# Reading a nanobody interface on ribosomal protein uL29, one substitution at a time

## The starting design and how it sits

The target is the bacterial large ribosomal subunit protein uL29, a small and largely helical protein of the ribosome. The binder is a nanobody, a single antibody domain that reaches its target mainly through three loops, CDR1, CDR2 and CDR3. Residues are numbered sequentially along each chain as shown, not by an antibody scheme.

Target sequence: MTKVSEFRDLSDDNLRQRELELDDEVFRLRIQKSMGQLDSPRKLRETRRDLARVKTVLREHEGDPGAAAGEAGDAADE

Starting binder sequence: QVQLQESGGGLVQAGSSLRLACAATGSIIKILAWGWYRQAPGKQRGMVAIIFDDGVTLYADSVKGRFTISRDNAKNTVYLQMNSLKPEDTATYYCHARVRLPSGGREVNAHYWGQGTQVTVSS

Co-folded model of the target and the binder:
Amino acid sequence: MTKVSEFRDLSDDNLRQRELELDDEVFRLRIQKSMGQLDSPRKLRETRRDLARVKTVLREHEGDPGAAAGEAGDAADE
Amino acid sequence: QVQLQESGGGLVQAGSSLRLACAATGSIIKILAWGWYRQAPGKQRGMVAIIFDDGVTLYADSVKGRFTISRDNAKNTVYLQMNSLKPEDTATYYCHARVRLPSGGREVNAHYWGQGTQVTVSS
């Protein structure tokens, strides 16, 4: 299980790649669970938590575009 | 954005074979998994077979040894070969795909379903 602080050290591109990887793993684990083939329910819980953390960090970056968008100001919408 | 279209259903006698196909169209970066599900009247939709992007397959116990899921990545198509059909296999069969697709300059994962194809197996 990866702490949220470790995700905050990643670039947006790396975070999005990690999000896609975790989403894929959650899907596979859910299928295994539904078929009675999931060996580790903890793995599913931890993977879901990591996915939620990546999504949280990405949302923080989108809601605070920072110095790279410094000229946009409060007038930008959407 | 993505559409799935099933084909190959029909009415057959017990012991017969059918091959279902499902083709995906649209802006698709990658098919992460294909699935076939079925629903008989009065029952919940149930998983029949799944093939993941690494080629790993899973089957419901009721179809193991009789049904085979396969795919053609070049055609964005999944197949279900159904052998030794039984009246209990009578159902609407649905194609499902988990796909990676472009969205707003980035990639997202999404689920799509076909509209279903009827398979009826008479005794």
């Amino acid at each position: 299980m990866t702490k949220v602080s470790e995700f905050r050290d990643l670039s947006d591109d790396n975070l999005r790649q990690r999000e896609l990887e975790l989403d894929d793993e959650v899907f596979r684990l859910r299928i295994q669970k539904s078929m009675g083939q999931l060996d580790s329910p903890r793995k599913l819980r931890e993977t879901r938590r990591d996915l939620a953390r990546v999504k949280t960090v990405l949302r923080e970056h989108e809601g605070d575009p920072g110095a790279a968008a410094g000229e946009a100001g409060d007038a930008a919408d959407e | 954005q993505v559409q799935l279209q099933e084909s190959g259903g029909g009415l057959v006698q017990a012991g017969s074979s059918l091959r279902l196909a499902c083709a995906a169209t649209g802006s698709i970066i990658k098919i992460l998994a294909w699935g076939w599900y079925r629903q008989a009247p009065g029952k919940q939709r149930g998983m029949v077979a799944i093939i993941f992007d690494d080629g790993v397959t899973l089957y419901a116990d009721s179809v193991k040894g009789r049904f085979t899921i396969s795919r053609d990545n070049a055609k964005n198509t999944v197949y279900l070969q159904m052998n030794s059909l039984k009246p209990e296999d009578t159902a609407t069969y649905y194609c499902h795909a988990r796909v990676r697709l472009p969205s707003g300059g980035r990639e997202v994962n999404a689920h799509y379903w076909g509209q279903g194809t009827q398979v009826t197996v008479s005794s």

The structures here are computer models, and the binding outcomes were estimated from those predicted interfaces; none of it has been measured.

In the starting model, the nanobody sits against the helical part of uL29. The target surface there is mixed. Leu20, Phe27, Ile31 and Met35 offer greasy contacts, Asp23 and Asp24 carry negative charge, and Arg16 and Arg28 carry positive charge.

The binder meets this surface with all three loops. In CDR1, Leu32 lies against target Asp24 and Ala33 against Phe27. In CDR2, Phe52 covers Phe27, Arg28 and Ile31, Asp53 and Asp54 form salt bridges with Arg28, and Leu58 meets Met35, as does the framework residue Met47. In CDR3, Arg98 pairs with Asp23, Arg100 pairs with Asp24 and touches Leu20, Asn109 hydrogen-bonds to both aspartates, and His96 and His111 rest on Phe27. Arg106 lies along Arg16, a residue of the same charge.

Each variant below was compared with the parent, the best design so far. A variant became the new parent only if it was predicted to bind better; otherwise its substitutions were dropped.

## F52I

This substitution replaced the CDR2 phenylalanine with isoleucine. In the parent, Phe52 packed against target residues Phe27, Arg28 and Ile31.

The F52I variant was predicted to be a weaker binder than the parent. Ile52 could not be placed with confidence, so its contacts are uncertain. Isoleucine is greasy too, but it is smaller and has no aromatic ring, which may make it a poorer cover for this patch.

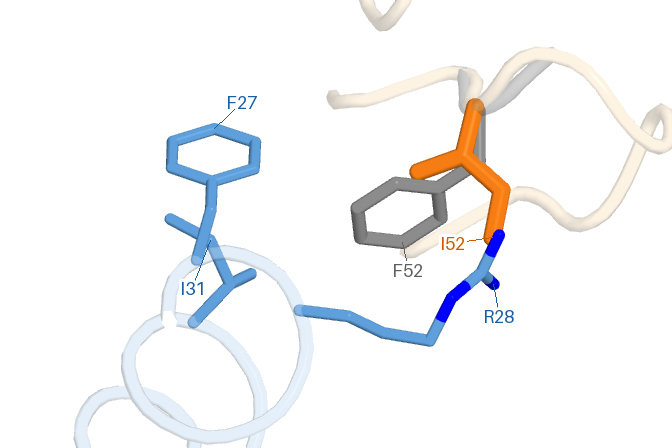
F52I near target residues Phe27, Arg28 and Ile31, with the old side chain in gray, the new one in orange and the target's residues in blue. Dashes in these pictures mark polar contacts in a single prediction; the text counts only contacts that most of the models share.

## L32D

Here the CDR1 leucine, which lay against target Asp24, became an aspartate.

With L32D in place, predicted affinity for the target was maintained. The new Asp32 sat close to Asp24, and two negative charges would be expected to repel. Contacts shifted elsewhere: binder Glu107 gained a salt bridge with target Lys55 and Val108 packed on Glu19, while Arg106 moved from Arg16 towards Arg59 and Phe52 lost its contact with Ile31. These gains and losses may roughly cancel, though the contacts alone don't settle it.

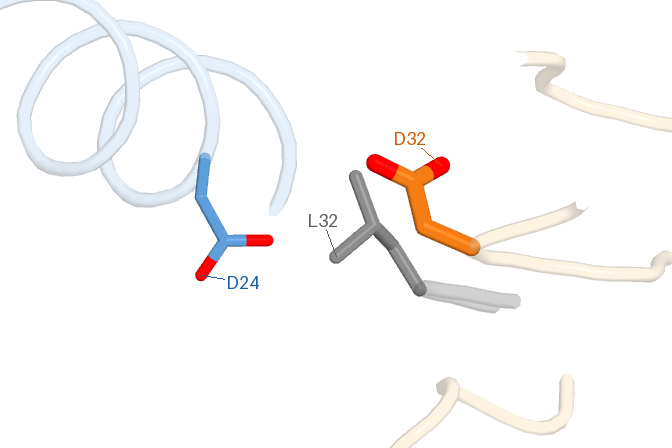
L32D beside target residue Asp24.

## L32N + F52Q + R106Y

Three substitutions were made together on the starting design. Leu32 had touched Asp24, Phe52 had covered Phe27, Arg28 and Ile31, and Arg106 had lain along Arg16 despite their matching charges.

Predicted binding strength for this variant seemed lower than for the parent. None of the three new side chains had a reliable position in the model. Losing the aromatic ring at position 52 is a plausible contributor, since F52I had also been predicted weaker, but the three effects cannot be separated.

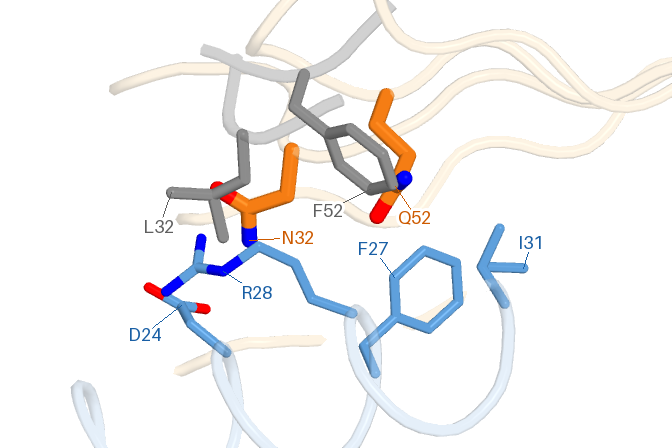
L32N and F52Q near target residues Asp24, Phe27, Arg28 and Ile31.

## L32K + R98L + R106L

This variant also changed three positions in the starting design. Leu32 packed on Asp24. Arg98 formed a salt bridge with Asp23, hydrogen-bonded to that residue's backbone and packed on Phe27. Arg106 lay against the like-charged Arg16.

The triple variant was predicted to be a stronger binder than the parent, and it became the new parent. Lys32 kept the contact with Asp24 and added a salt bridge, Leu98 kept only the packing on Phe27, and Leu106 still packed on Arg16. A positive side chain facing Asp24 suits the charge there, but the gain belongs to the combination and cannot be assigned to any one substitution.

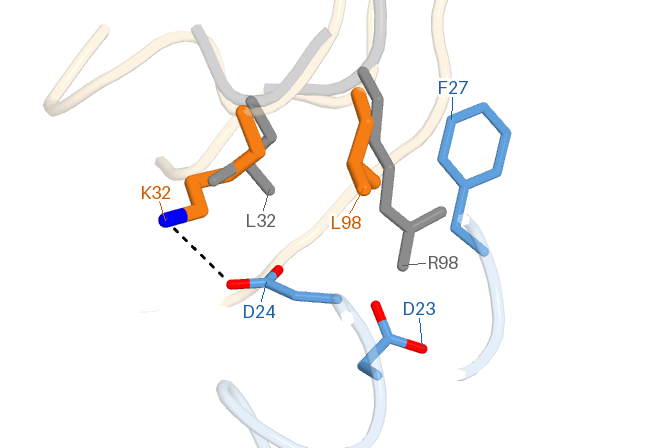
L32K and R98L near target residues Asp23, Asp24 and Phe27.

## L106P

The parent now carried leucine at position 106 in CDR3, packed on target Arg16. This substitution made it proline.

Predicted affinity for the target worsened sharply. Pro106 still packed on Arg16, so the direct contact does not explain the drop. Proline restricts the backbone more than other residues do, and it may have disturbed the shape of the loop.

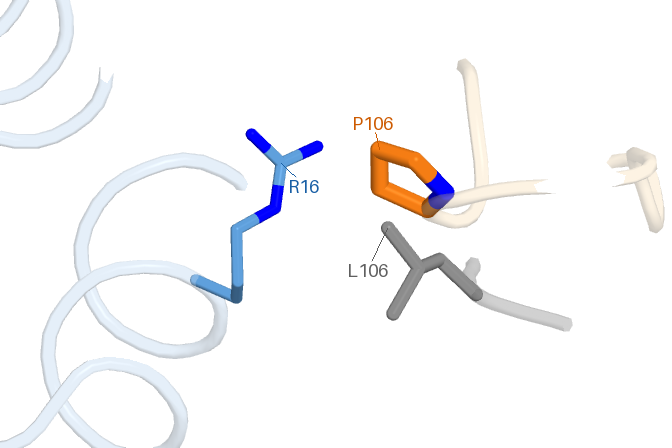
L106P beside target residue Arg16.

## H111S

His111, near the end of CDR3, packed on target Phe27. Serine took its place.

Predicted binding strength for the H111S variant seemed lower than for the parent. Ser111 held no lasting contact with the target. Serine is small and has no ring, so it probably offers Phe27 too little surface.

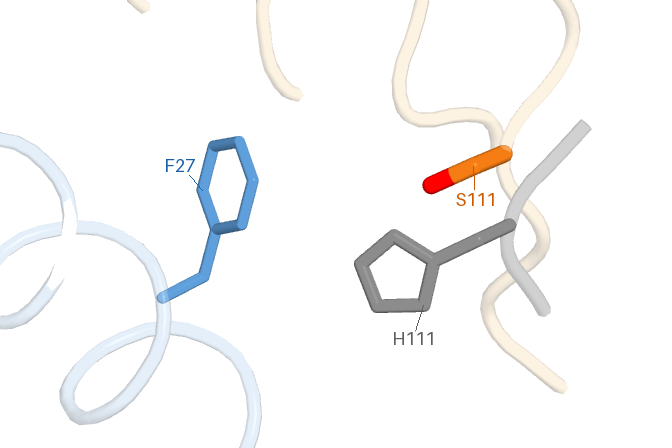
H111S near target residue Phe27.

## L98R

This substitution put back the arginine that the starting design had at position 98. The parent's Leu98 packed on target Phe27 and made no polar contact.

The L98R variant was predicted to be a stronger binder than the parent, and it became the new parent, keeping Lys32 and Leu106. Arg98 packed on Asp23 and Phe27, formed salt bridges with Asp23 and Asp24, and hydrogen-bonded to the backbone of Asp23. Its positive charge probably suits this acidic pair. The result also suggests that R98L had been a cost within the earlier triple variant, outweighed by one or both of its partners.

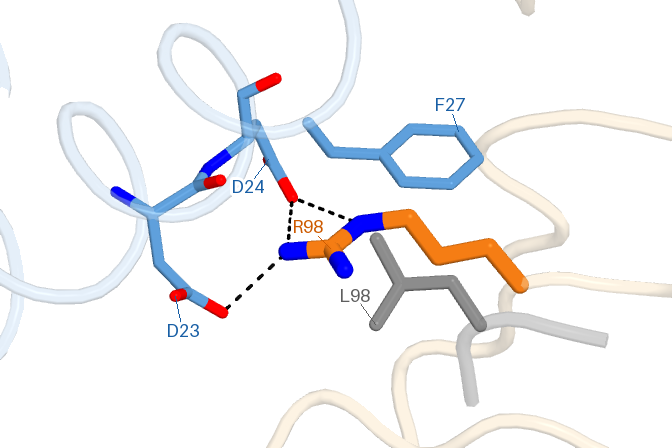
L98R near target residues Asp23, Asp24 and Phe27.

## L106I

Leu106, packed on target Arg16, was replaced by isoleucine, a side chain of the same composition but a different branching.

With L106I, predicted affinity for the target was maintained. Ile106 packed on Arg16 just as leucine had, although Lys32 lost its packing on Asp24. The two residues are so alike in size and greasiness that a level result is unsurprising.

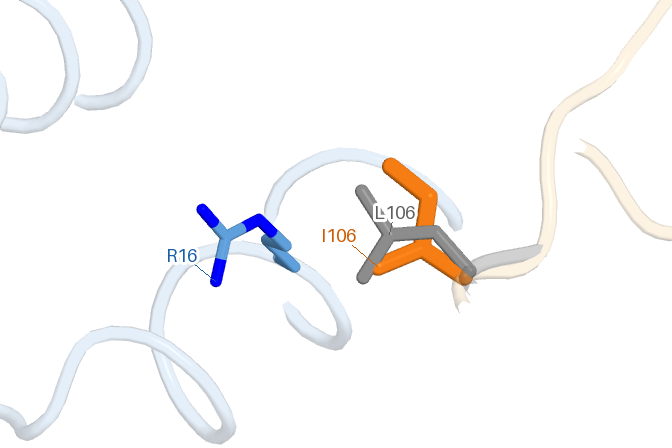
L106I beside target residue Arg16.

## A33F + D53Y + Y59R

Three substitutions were combined across CDR1 and CDR2. In the parent, Ala33 made slight contact with target Phe27, Asp53 made slight contact with Arg28, and Tyr59 hydrogen-bonded to Gln37 through its backbone.

Predicted binding strength for this variant seemed lower than for the parent. Phe33 gained packing on Phe27, Arg28 and Ile31, but Phe52 lost its contact with Phe27, and Arg98 lost its hydrogen bond to the backbone of Asp23. Tyr53 found no stable partner, while Arg59 kept the backbone hydrogen bond. The bulk of Phe33 may have displaced contacts that were already useful, though the substitutions were not tested apart.

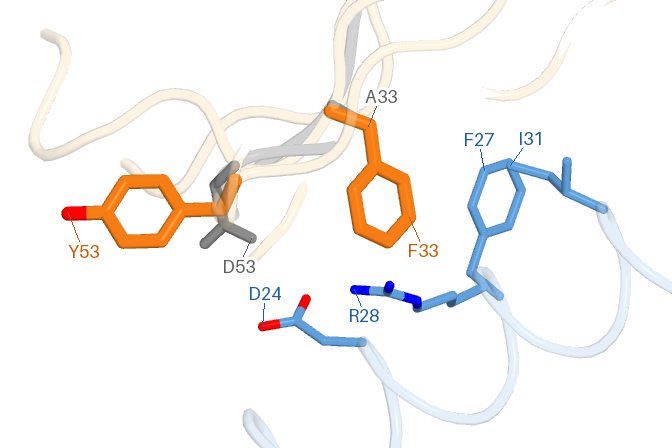
A33F and D53Y near target residues Asp24, Phe27, Arg28 and Ile31.

## F52G

Phe52, still packed on target residues Phe27, Arg28 and Ile31, was cut back to glycine, which has no side chain beyond a hydrogen.

The F52G variant was predicted to be a far weaker binder than the parent. The modelled position of Gly52 was unreliable, but glycine has nothing with which to replace the lost aromatic surface. That fits the weaker prediction for isoleucine at the same position.

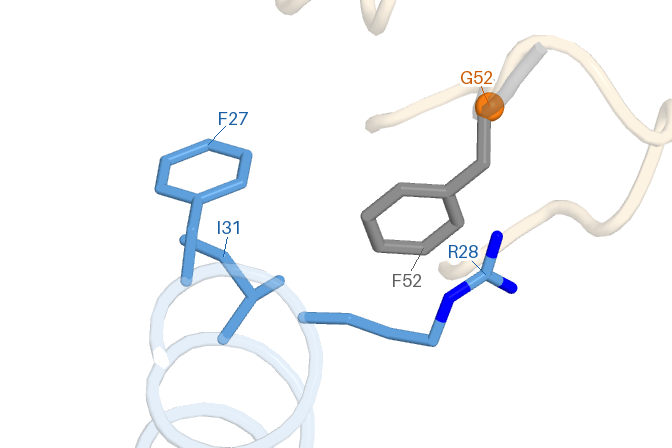
F52G near target residues Phe27, Arg28 and Ile31.

## Y59H

Tyr59 in CDR2 contacted the target through its backbone, by a hydrogen bond to Gln37. Histidine replaced it.

With Y59H, predicted affinity for the target was maintained. His59 made only slight contact with Met35 and Gln37, and the backbone hydrogen bond was gone. Since tyrosine's side chain had made no notable contact, swapping it probably cost little.

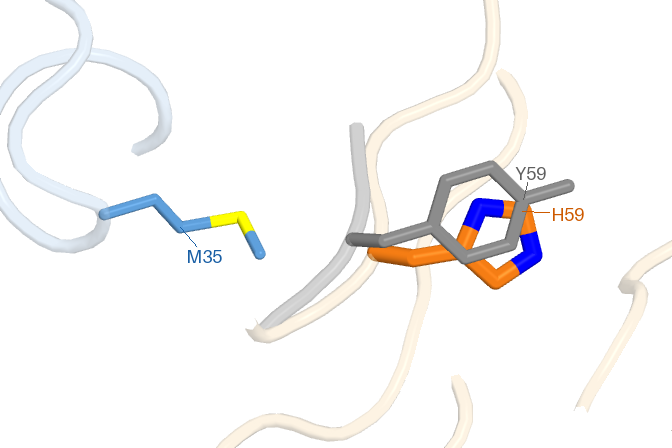
Y59H near target residue Met35.

## D54S

Asp54 in CDR2 formed a salt bridge with target Arg28. Serine kept some polarity but removed the negative charge.

Predicted binding strength for the D54S variant seemed lower than for the parent. Ser54 had no steady partner on the target, and the backbone hydrogen bond from Tyr59 to Gln37 also disappeared. Y59H had lost that same bond without a predicted penalty, so the missing charge opposite Arg28 is the likelier reason.

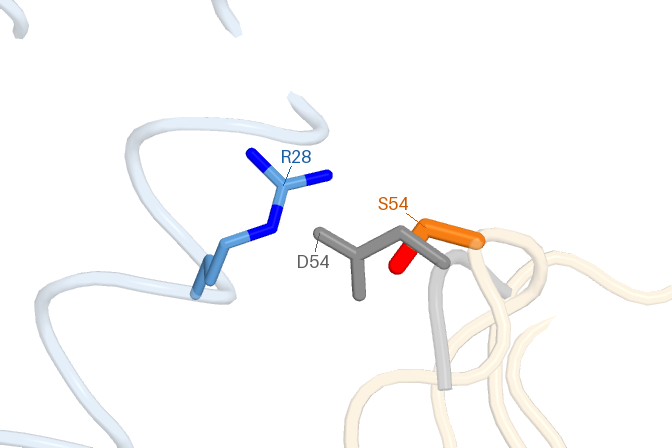
D54S near target residue Arg28.

## Y59H + R100F + E107I

This variant joined Y59H to two CDR3 substitutions. Tyr59 had its backbone hydrogen bond to Gln37, Arg100 packed on Leu20 and formed a salt bridge with Asp24, and Glu107 grazed Leu20.

The triple variant was predicted to be a weaker binder than the parent. His59 kept the backbone bond this time, and both Phe100 and Ile107 packed on Leu20. Extra greasy contact did not bring a gain. Loss of the positive charge facing Asp24 may be the reason, but R100F was not tested apart from E107I.

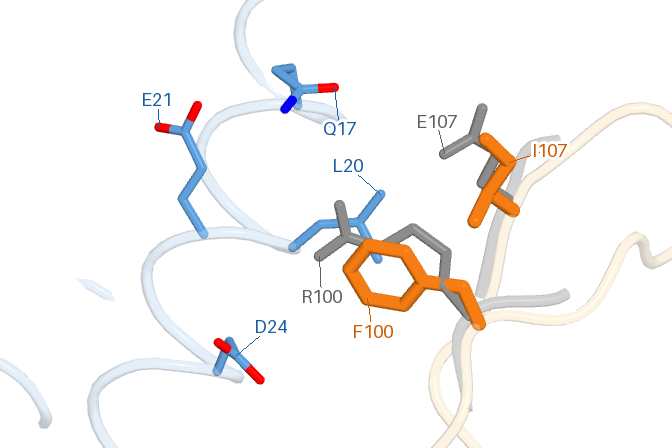
R100F and E107I near target residues Gln17, Leu20, Glu21 and Asp24.

## R98S

Arg98 formed salt bridges with Asp23 and Asp24, hydrogen-bonded to the backbone of Asp23, and packed on Asp23 and Phe27. Serine is much shorter and uncharged.

With R98S, predicted affinity for the target worsened. Ser98 kept only packing on Phe27, while Asn109 gained a hydrogen bond to the backbone of Leu20. As with leucine at this position, contact with Phe27 alone seems a poor substitute for a positive charge beside the two aspartates.

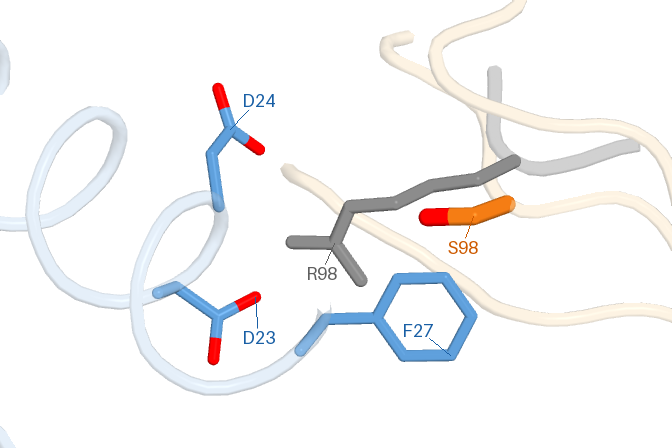
R98S near target residues Asp23, Asp24 and Phe27.

## D54Q

Asp54, again paired with target Arg28, was changed to glutamine, which is longer and polar but neutral.

Predicted binding strength for the D54Q variant seemed lower than for the parent. Gln54 settled on no target residue. Arg100 gained a hydrogen bond to the backbone of Leu20, which evidently did not make up the difference. Together with D54S, this suggests that polarity without negative charge is not enough opposite Arg28.

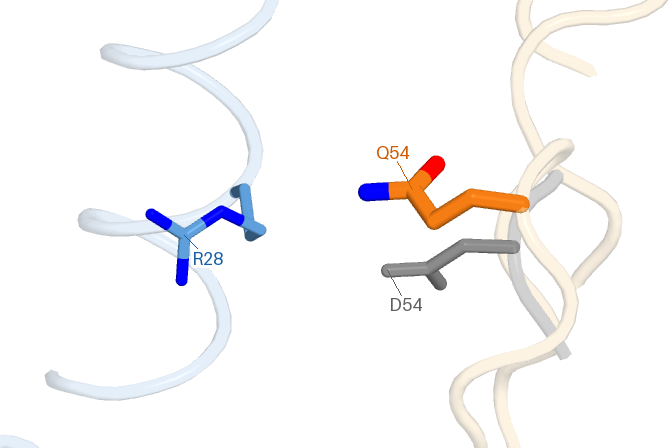
D54Q near target residue Arg28.

## K32H

Lys32 packed on target Asp24 and formed a salt bridge with it. Histidine is a ring-bearing side chain that is less reliably charged.

The K32H variant was predicted to be no different from the parent in binding. His32 still packed on Asp24 but made no salt bridge. Nearby, Lys30 gained a salt bridge with Asp24, Arg98 packed on that residue, and Arg100 hydrogen-bonded to the backbone of Leu20. Lys30 may have supplied the positive charge that position 32 gave up.

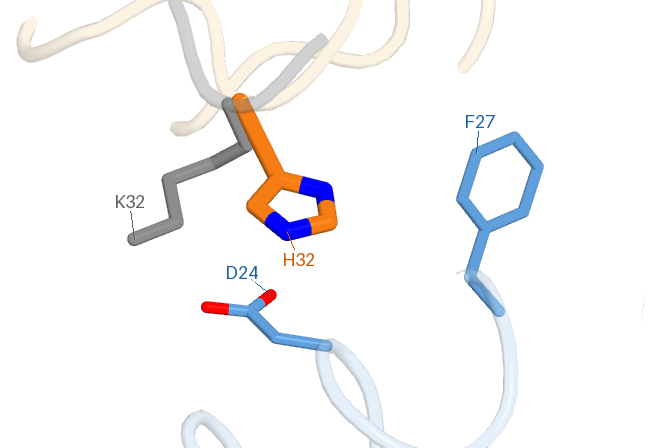
K32H near target residues Asp24 and Phe27.

## E107L

Glu107 only grazed target Leu20. Leucine exchanged its charge for a greasy side chain.

With E107L, predicted affinity for the target was maintained. Leu107 touched Leu20 as lightly as glutamate had, and Lys32 lost its packing on Asp24. A side chain with so little contact probably has little influence, whichever type it is.

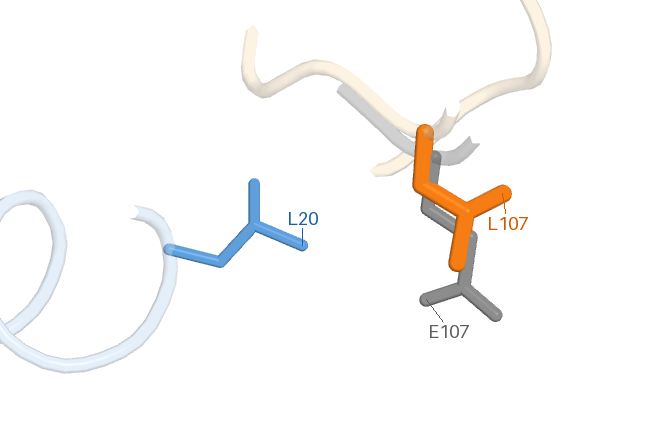
E107L near target residue Leu20.

## L106K

Leu106 packed on target Arg16. Lysine placed a positive charge there instead.

Predicted binding strength for the L106K variant seemed level with the parent's. The packing gave way to two like charges close together, which should be unfavorable in principle. Lysine is long and flexible, so it may ease the repulsion by pointing its charge away.

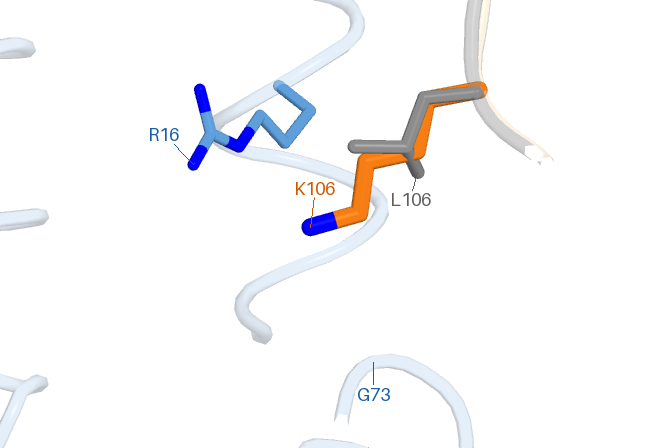
L106K near target residues Arg16 and Gly73.

## K32F

Lys32, with its packing and salt bridge to target Asp24, was replaced by phenylalanine.

The K32F variant was predicted to be a stronger binder than the parent, and it became the new parent. Phe32 packed on Asp24, Phe27 and Arg28, while Arg100 and Asn109 each gained a hydrogen bond to the backbone of Leu20. The broad aromatic side chain probably gains more from Phe27 and its neighbors than the lost salt bridge was worth, especially as other binder residues still pair with Asp24.

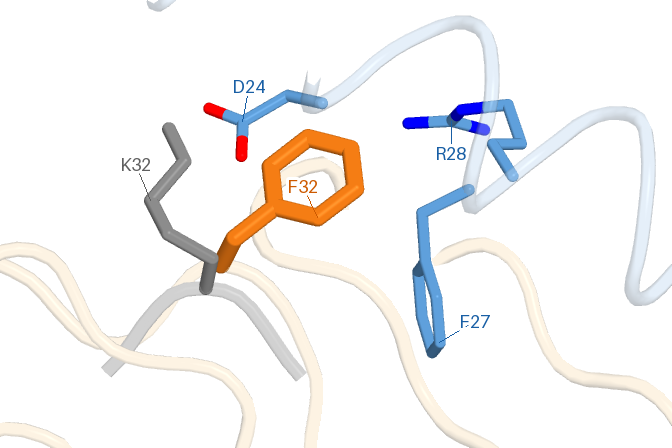
K32F near target residues Asp24, Phe27 and Arg28.

## The final design

The K32F variant was the overall best. It differs from the starting design by L32F and R106L, with the original Arg98 restored, and it was predicted to be a far stronger binder than the start. Its interface was modelled with moderate confidence.

Final binder sequence: QVQLQESGGGLVQAGSSLRLACAATGSIIKIFAWGWYRQAPGKQRGMVAIIFDDGVTLYADSVKGRFTISRDNAKNTVYLQMNSLKPEDTATYYCHARVRLPSGGLEVNAHYWGQGTQVTVSS

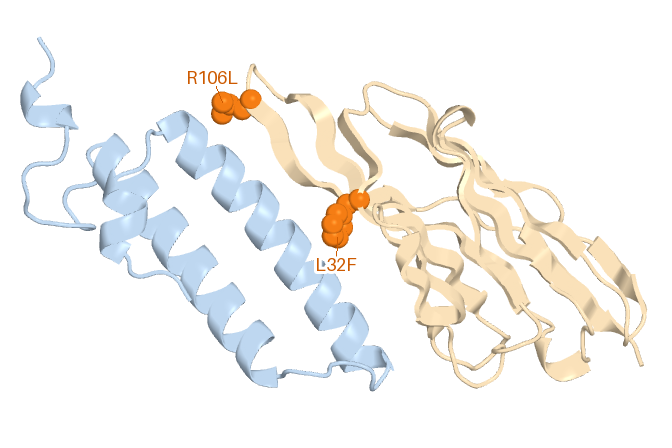
The whole final complex, with the target in pale blue, the binder in pale orange, and the side chains that differ from the start, Phe32 and Leu106, as orange spheres.

## What this target wants from a binder

The predictions favor an aromatic side chain at the center of the site. Phe52 covers target residues Phe27, Arg28 and Ile31, and both isoleucine and glycine there were predicted weaker, glycine by far. Phenylalanine was also the best residue tried at position 32, where lysine and histidine came out level with each other. His111 adds to the cover over Phe27, and serine did not replace it.

Around that center, the predictions favor matched charges. Arginine at 98 suits target residues Asp23 and Asp24 better than leucine or serine. Aspartate at 54 suits Arg28 better than serine or glutamine, which are polar but neutral. Arg100, facing Asp24, looks worth keeping, though the evidence comes from a combined variant. The same doubt covers Ala33 and Asp53, which were changed only together.

Other positions appear more forgiving. Position 106, beside Arg16, accepted leucine, isoleucine or lysine at a similar level, but proline there was predicted to be very harmful. Tyr59 and Glu107 could each be changed singly with little predicted effect.

For this site, then, the predictions favor keeping the aromatic cover over Phe27 and the charged partners of Asp23, Asp24 and Arg28. They advise against shrinking Phe52, neutralizing Asp54 or Arg98, or putting proline at position 106. They also caution that a new contact is no guarantee of a gain when established ones are lost.